# A helical minibinder against LptA

The target was the lipopolysaccharide export system protein LptA from Psychromonas, a member of the family that helps carry lipopolysaccharide across the bacterial periplasm. The site lay mostly on its beta strands, with contributions from nearby loops and a helix. All structures and binding effects described here were predicted by computation, and none is an experimental finding.

Target sequence: MKKIKIGLISSALLFSLSAWALESDYVKPIHVSSISQHAKMKNNSITFVDDVLLTQGSIIIKADKLIVTRTAQPNHEQMLAKGNVATFYQTQEDGRPFNAQANSIHYDVAKSKITLTGNAQVKQLDSRINGAKIIYYLNTEELIVMSDKNNEKRVKTVFLPAQFEKNNNKPNSTKEK

Starting binder, 76 residues: SIEEEFDRFLEESDLSEEAKEVFRKAKDEFSEEQLDELRRIFEETRGGRPGVGYLALFLFLYGPDDALMQLLEALQ

Structure prediction before any mutation:
């Protein structure tokens, strides 16, 4: 019998009870909080510091610093979270937790694209993937892993084991290298 | 109503009168969905914790630029 852990992180309980309310996270409002209430605006950027928390639906980003840059187009914001380390969490569409960490987490809102740089690591279920740079697409849940800054295109699309086990008799054809 | 809930949570918030006035003046610039989101932000700040980061980001993304500048000035 699994006991739901009671705490202020009750989003796991809410999401398990209302899975149908999970429209894609990337279309939901973005909330930011931090211990420091000092926000600094410069040009088209605003910076938050000290134990910064960003949420968007089930997405949780924790960092020491968050820089949000707006563009001339609405909903095309760029968000850069920095920490030692910054962390990313999401409950994916099938209910599985997705955990990642890096020194920098960049979120391109328009492209629904998360880029993890500096000691990047992704963890999901039994899988752990490390790289110098990891790209995660929120809309397709696809990962691209780059293990060396000099070989930024050495790694193709990486499939997590649970996605692969959906076709356990038939691995993807023509995957080379 | 959503406007009545917004007004109630704004006035019950721990914001200074200068900061409240920023939101009173900007109220008509927001959709009902945006007003409900601001109400949630004000609700989260009622416990004495500063919610200024949320408010500043909200005005930065969705509000008029003069409202953000007025908020930042009111907090100095």
């Amino acid at each position: 019998m699994k006991k739901i852990k009671i705490g202020l992180i009750s989003s796991a309980l809410l999401f398990s009870l209302s899975a149908w309310a999970l429209e894609s996270d990337y279309v939901k409002p973005i909330h930011v909080s931090s211990i420091s209430q000092h926000a600094k605006m410069k040009n088209n950027s605003i910076t938050f510091v000290d134990d910064v928390l960003l949420t968007q639906g089930s997405i949780i980003i924790k960092a020491d610093k968050l820089i949000v840059t707006r563009t001339a187009q609405p909903n095309h914001e760029q968000m850069l979270a920095k920490g030692n380390v910054a962390t990313f969490y999401q409950t994916q569409e099938d209910g599985r937790p997705f955990n990642a960490q890096a020194n920098s987490i960049h979120y391109d809102v328009a492209k629904s694209k998360i880029t993890l740089t500096g000691n990047a690591q992704v963890k999901q279920l039994d899988s752990r993937i490390n790289g110098a740079k990891i790209i995660y697409y929120l809309n397709t849940e696809e990962l691209i892993v780059m293990s060396d800054k000099n070989n930024e295109k050495r790694v193709k699309t990486v499939f997590l084991p649970a996605q692969f086990e959906k076709n356990n008799n038939k691995p993807n054809s023509t995957k080379e290298k | 109503s959503i406007e009545e809930e917004f007004d109630r949570f704004l006035e019950e918030s721990d914001l200074s009168e200068e900061a409240k006035e920023v939101f009173r003046k900007a109220k008509d610039e927001f959709s009902e969905e945006q007003l409900d989101e601001l109400r949630r932000i004000f609700e989260e700040t009622r416990g004495g914790r500063p919610g200024v980061g949320y408010l500043a980001l909200f005005l930065f993304l969705y509000g008029p630029d003069d409202a953000l500048m007025q908020l930042l000035e009111a907090l100095q």

In the starting model, the binder's helix 4 lay against the target's strands, flanked by contacts from helices 3 and 5. Each candidate was made by editing the binder that was the running best at the time, and was compared with it.

## Helix 4 and the target's strands

The first candidate carried p.Gly53Leu, and the predicted consequence for complex formation was a loss. Gly53, in helix 4, had only grazed the target's Val32 and Phe48, and with leucine no reliable pose emerged. Glycine lets a helix approach a surface closely, so a bulky replacement may have held the partners apart.

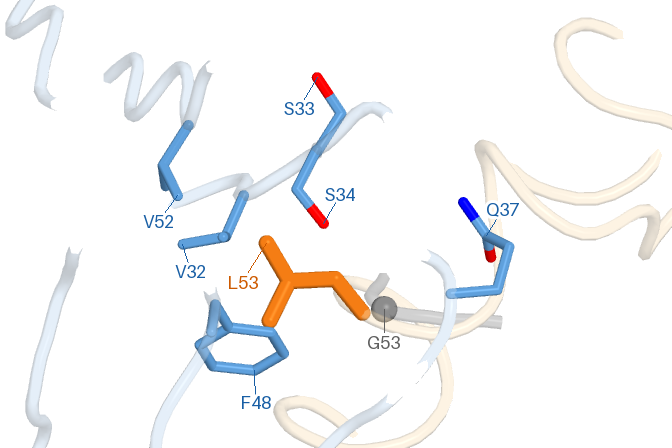
The p.Gly53Leu variant overlaid on the earlier pose, with the old side chain gray, the new one orange and target residues, including Val32, Gln37 and Phe48, blue. Each close-up shows one of several predicted models, with close polar atoms joined by dashes; the description keeps to bonds found in a majority of the models.

In the same helix, p.Val52Asn was predicted to favor binding strongly, and it became the running best. Valine had packed on the target's Gln37 and made a backbone hydrogen bond to it, whereas asparagine only brushed it. The pose shifted, bringing the binder's Asp65 and Met69 onto the target's Met41. In exchange, the binder's Glu37 lost its hydrogen bond to the target's His31, while Tyr54 and Phe60 stopped packing on the target's Val32 and Met41, respectively. The gain may have come from this reseating more than from the asparagine's own contacts.

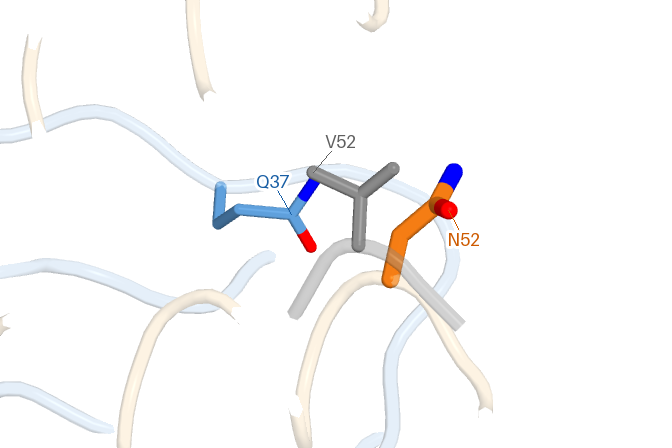
The p.Val52Asn edit beside the target's Gln37.

Against the running best, the candidate combining p.Gly53Tyr and p.Phe60Tyr lost heavily on predicted affinity. Gly53 had lightly touched the target's Val32, Gln37 and Phe48. Phe60, farther along helix 4, had nestled among the target's Asn44, Ser45, Ile46, Val68 and Arg70, with a backbone hydrogen bond to that arginine. The double variant had no dependable pose, and this candidate alone could not apportion the blame.

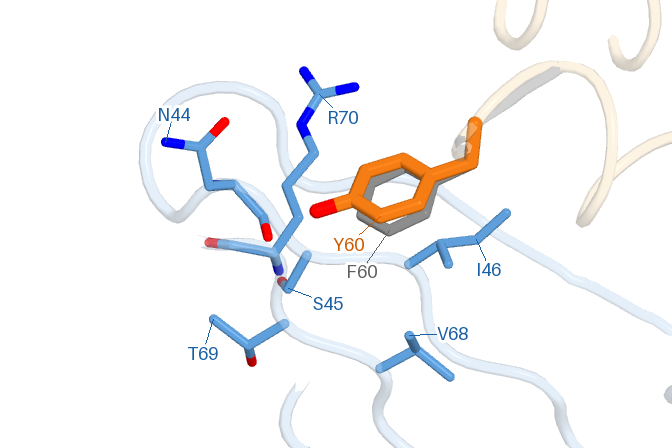
The p.Phe60Tyr edit of the double variant, overlaid on the earlier pose near the target's Ile46, Val68 and Arg70.

With the running best as the baseline, p.Phe60Val sharply lowered computed affinity. No credible placement remained. Valine is hydrophobic but short, and probably could not span the five target residues that the phenyl ring had reached.

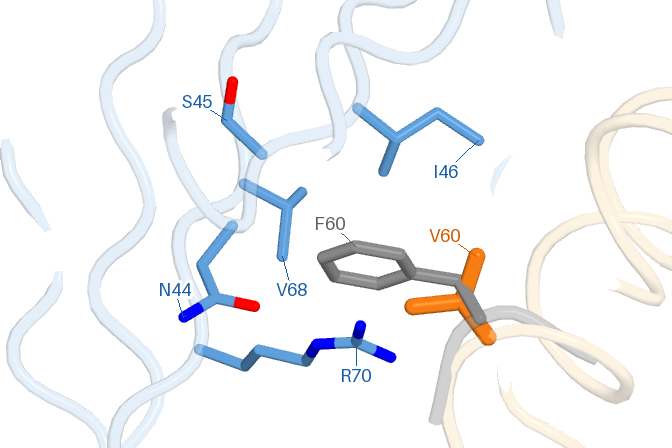
The p.Phe60Val variant overlaid on the earlier pose among the target's Asn44, Ile46, Val68 and Arg70.

## Across helices 3, 4 and 5

Together, p.Glu32Asp and p.Leu75Ile made the binder bind better in the prediction, and both were carried forward. Position 32, in helix 3, had no steady target contact with either acid. Position 75, in helix 5, skimmed the target's Gln37 before and after. The contacts did not explain the gain, and neither edit could be credited separately.

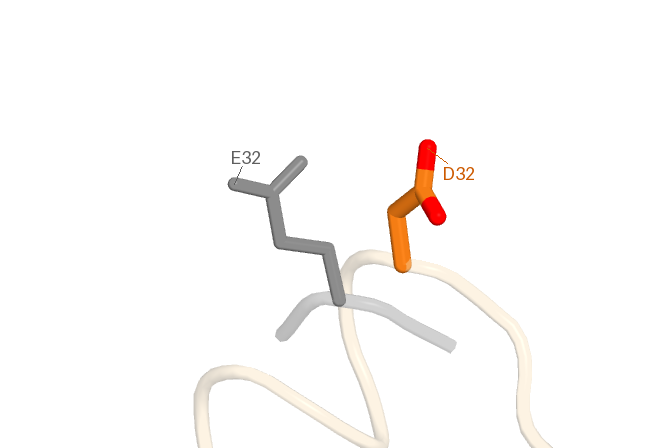
The binder's p.Glu32Asp edit, with no target residue close enough to be drawn.

The p.Leu72Val candidate was expected to bind far less tightly than the running best. Leu72, in helix 5, had packed on the target's Ala39, but valine barely reached that residue or the nearby Gln37. The binder's Ile41 also lost its packing on the target's His31. Alanine projects very little from a strand, so its partner presumably needed leucine's extra length.

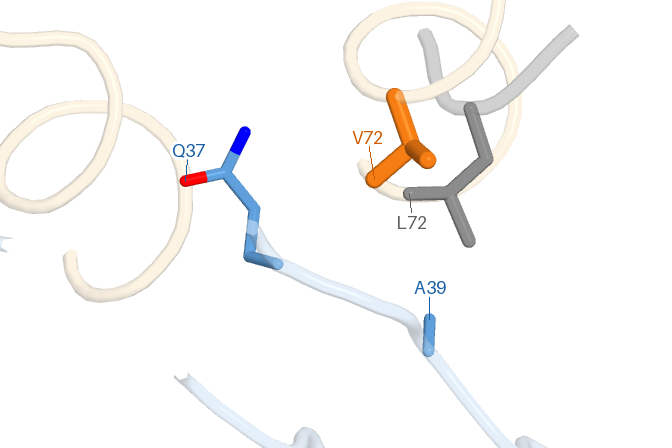
The p.Leu72Val edit facing the target's Gln37 and Ala39.

For p.Glu37Phe with p.Tyr54His, the modelled effect on complex formation was a loss. In helix 3, Glu37 had rested on the target's Pro29, and phenylalanine covered His31 as well. In helix 4, histidine kept Tyr54's packing on the target's His31 and its backbone-to-backbone hydrogen bond with the target's Val32, and added a hydrogen bond to His31. The binder's Ile41, however, no longer packed there. Extra contacts had not brought a better result, and the two edits could not be disentangled.

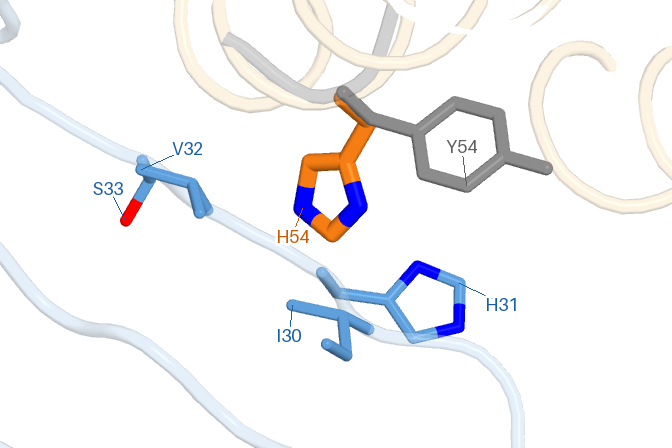
The p.Tyr54His edit beside the target's Ile30, His31, Val32 and Ser33.

The pairing of p.Leu57Phe and p.Asp65Asn was predicted to disfavor binding. Leu57, in helix 4, had sat on the target's Val32, Phe48 and Val68, and phenylalanine extended to Ile30 and Met79 too. In helix 5, asparagine still packed on the target's Met41, but made a neutral hydrogen bond to the target's Arg70 where aspartate had formed a salt bridge. Losing the charge pair could have been responsible, as could crowding by the larger ring.

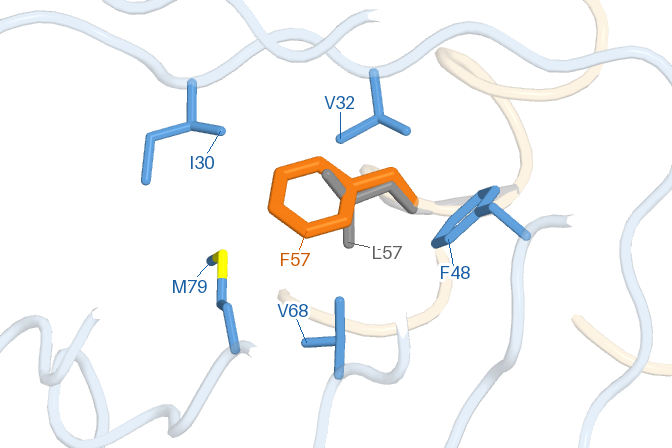
The p.Leu57Phe edit among the target's Ile30, Val32, Phe48, Val68 and Met79, with the old binder overlaid on the new pose.

## The Phe60 pocket and the face of helix 5

Compared with the running best, p.Phe60Leu lost by a wide margin on predicted affinity. Phenylalanine's packing around the target's Ile46, Val68 and Arg70 gave way to an uncertain pose. Leucine is longer than valine, yet it too fell short, which suggested that the pocket needed a broad, flat ring as well as hydrophobicity.

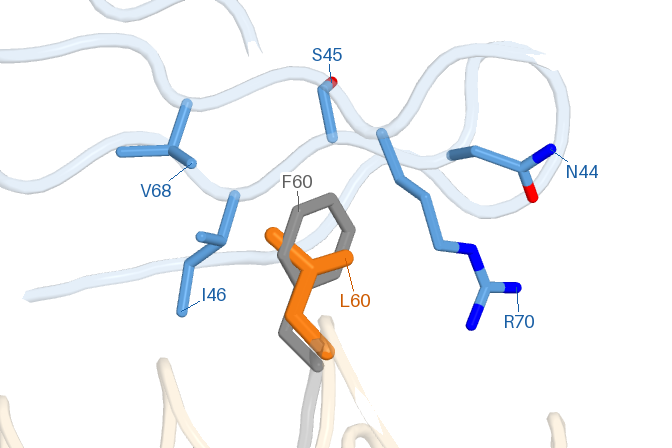
The p.Phe60Leu edit among the target's Asn44, Ser45, Ile46, Val68 and Arg70.

Relative to the same baseline, p.Leu72Tyr greatly reduced modelled affinity. Tyrosine kept leucine's packing on the target's Ala39 and added Gln37, to which the binder's Asn52 gained a backbone hydrogen bond. Meanwhile, the binder's Asp65 and Leu68 both stopped packing on the target's Met41. The large ring may have propped helix 5 away from that methionine.

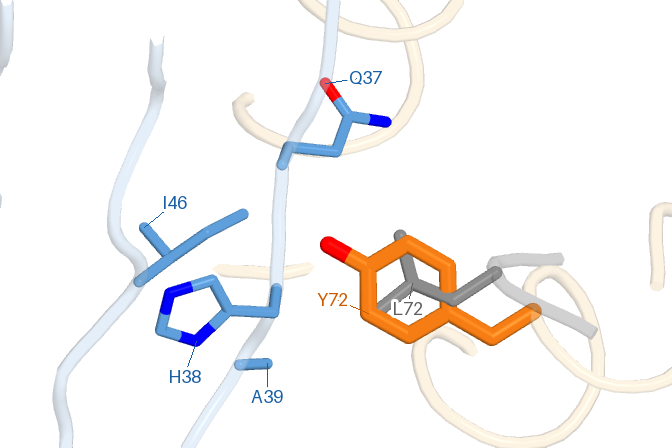
The p.Leu72Tyr edit near the target's Gln37, His38, Ala39 and Ile46.

The edit p.Met69Ile left the binder predicted to bind worse. Met69, in helix 5, had packed on the target's Met41, which isoleucine only grazed, and the binder's Ile41 again lost its packing on the target's His31. Methionine is long and flexible, and a stiffer side chain branched near the backbone probably could not reach as well.

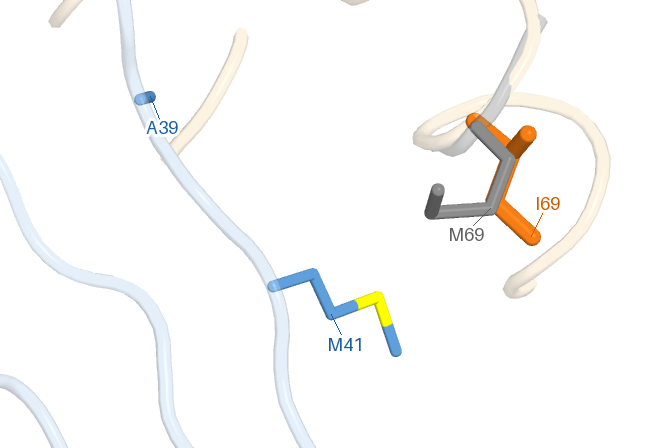
The p.Met69Ile edit beside the target's Ala39 and Met41.

The p.Leu68Tyr candidate was expected to hold the target much less tightly than the running best. Leu68, also in helix 5, had lain against the target's Met41, and tyrosine yielded no trustworthy complex. A rigid ring with a polar tip may have been too much for a space suited to leucine.

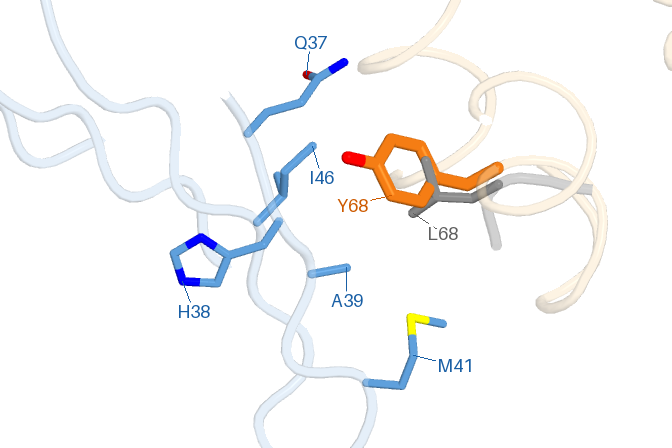
The p.Leu68Tyr edit near the target's Gln37, Ala39, Met41 and Ile46.

The computed consequence of p.Leu72His for complex formation was a large loss. Leucine's contact with the target's Ala39 was replaced by no well-defined pose at all. With a shorter aliphatic group, a large ring and now a polar ring all faring badly, this position appeared to need both leucine's shape and its nonpolar character.

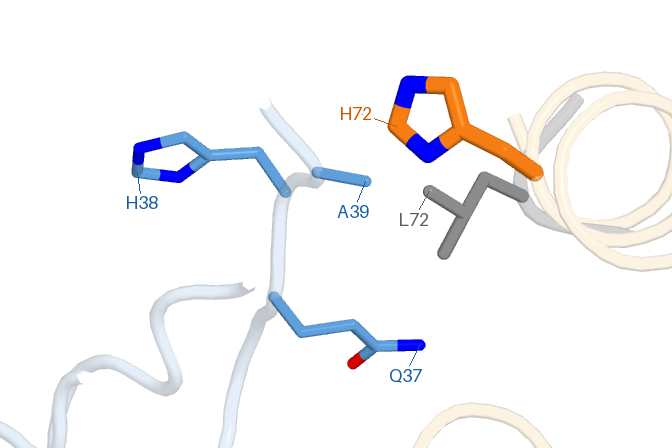
The p.Leu72His edit facing the target's Gln37, His38 and Ala39.

## Helix 4 and the His31 edge

Within helix 4, p.Pro50Glu was predicted to favor binding greatly, and it became the running best. Proline had made no steady target contact, and glutamate only just touched the target's Val32 and Ser33. More happened elsewhere: the binder's Glu37 recovered its hydrogen bond to the target's His31, and Tyr54 and Leu57 packed on the target's Val32 and Ile30, respectively. Removing proline's backbone constraint may have let the helix settle against this edge. The binder's Ile41 lost its packing on the target's His31 here too, so that change alone was a poor explanation for earlier losses.

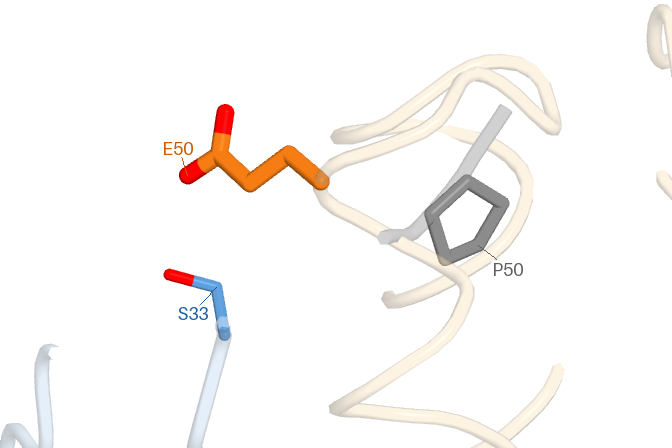
The p.Pro50Glu edit beside the target's Ser33, with the old binder overlaid on the new pose.

Set against the new running best, p.Phe60Tyr on its own lost heavily on predicted affinity. Phenylalanine had still occupied its pocket by the target's Ile46, Val68 and Arg70, but tyrosine could not be placed with confidence. The two differ only by a hydroxyl, so the pocket probably lacked room or a hydrogen-bonding partner for it. Being aromatic was apparently not enough.

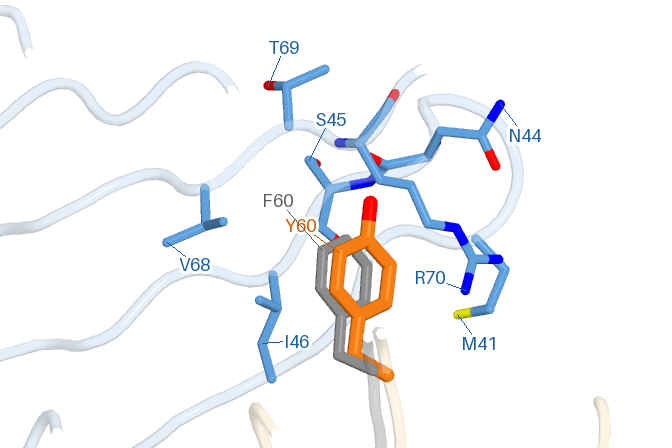
The p.Phe60Tyr variant overlaid on the earlier pose near the target's Asn44, Ile46, Val68, Thr69 and Arg70.

From that baseline, p.Ile41His lowered computed affinity steeply. Ile41, in helix 3, had only brushed the target's His31, and histidine made no lasting contact. All three recently recovered interactions, those of the binder's Glu37, Tyr54 and Leu57, disappeared. Isoleucine may have mattered by supporting the neighboring side chains, a job less suited to a polar ring.

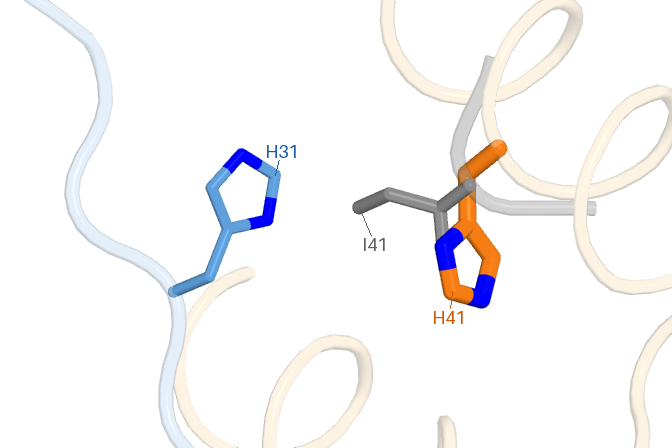
The binder's p.Ile41His edit near the target's His31.

In the model, p.Gly53Ala made the binder bind worse. Glycine had skimmed the target's Val32, Ser33, Gln37 and Phe48, while alanine packed directly on all but Gln37. Yet the binder's Glu37 lost its hydrogen bond to the target's His31, and Leu57 came off the target's Ile30. As with leucine earlier, even one methyl group seemed to act as a spacer.

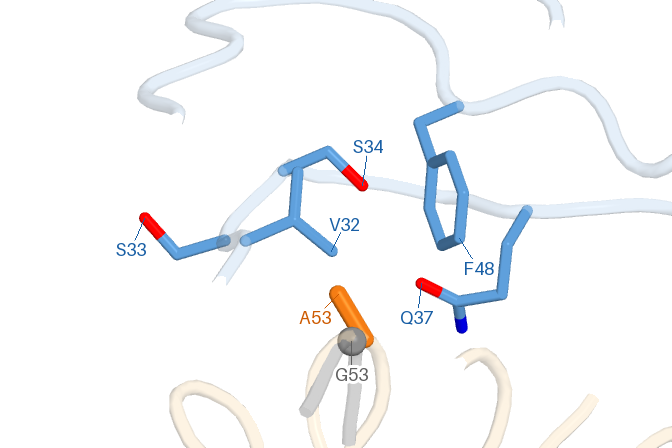
The p.Gly53Ala edit against the target's Val32, Ser33, Gln37 and Phe48.

The p.Ala56Glu candidate was expected to bind far more weakly than the running best. Ala56, in helix 4, had lightly contacted the target's Gln37 and Ile46, and glutamate left the pose unresolved. A long, charged side chain was probably hard to bury in this close, partly hydrophobic space.

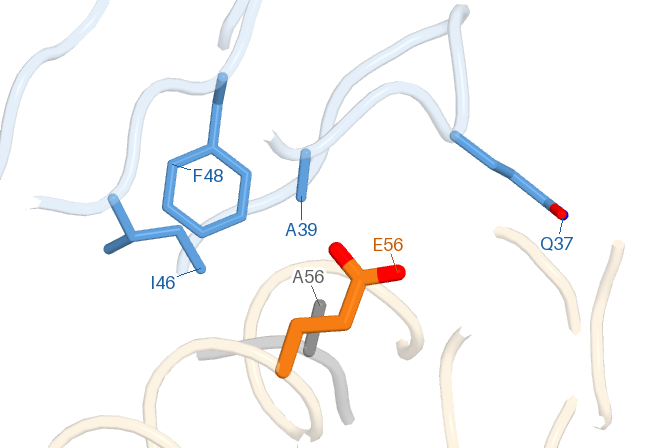
The p.Ala56Glu edit among the target's Gln37, Ala39, Ile46 and Phe48.

## The whole interface

The best design carried p.Glu32Asp, p.Pro50Glu, p.Val52Asn and p.Leu75Ile. It was predicted to bind far better than the start, with a confidently modelled interface.

Final binder: SIEEEFDRFLEESDLSEEAKEVFRKAKDEFSDEQLDELRRIFEETRGGREGNGYLALFLFLYGPDDALMQLLEAIQ

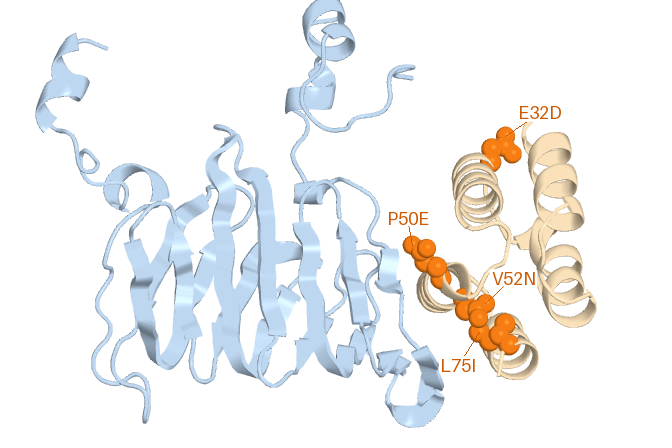
The final complex, with the target pale blue, the binder pale orange and the side chains that differ from the start as orange spheres.

The predictions favored a closely fitted hydrophobic center. On the binder, position 60 needed phenylalanine for the pocket around the target's Ile46, Val68 and Arg70, where valine, leucine and tyrosine all fared badly. Leu57 covered the target's Ile30, Val32, Phe48 and Val68, and Leu61 rested on the target's Glu77. Along helix 5, the favored side chains were aliphatic or flexible, with enough reach: Leu68 and Met69 on the target's Met41, and Leu72 on the target's Ala39.

Polar contacts framed this center. The binder's Asp65 paired with the target's Arg70, Glu37 hydrogen-bonded to the target's His31, and Tyr54 packed on the target's His31 and Val32 while bonding to the latter's backbone. These three positions and Leu57 were edited only in pairs, so their individual requirements remained uncertain.

Around these contacts, the predictions favored glycine at binder position 53, alanine at 56 and isoleucine at 41, with glutamate at 50 and asparagine at 52 apparently helping the binder seat itself. They argued against any added bulk at 53, a long acid at 56, polar rings at 41, 68 or 72, and shorter branched replacements at 69 or 72, and against judging an edit only by the contacts its own side chain gained.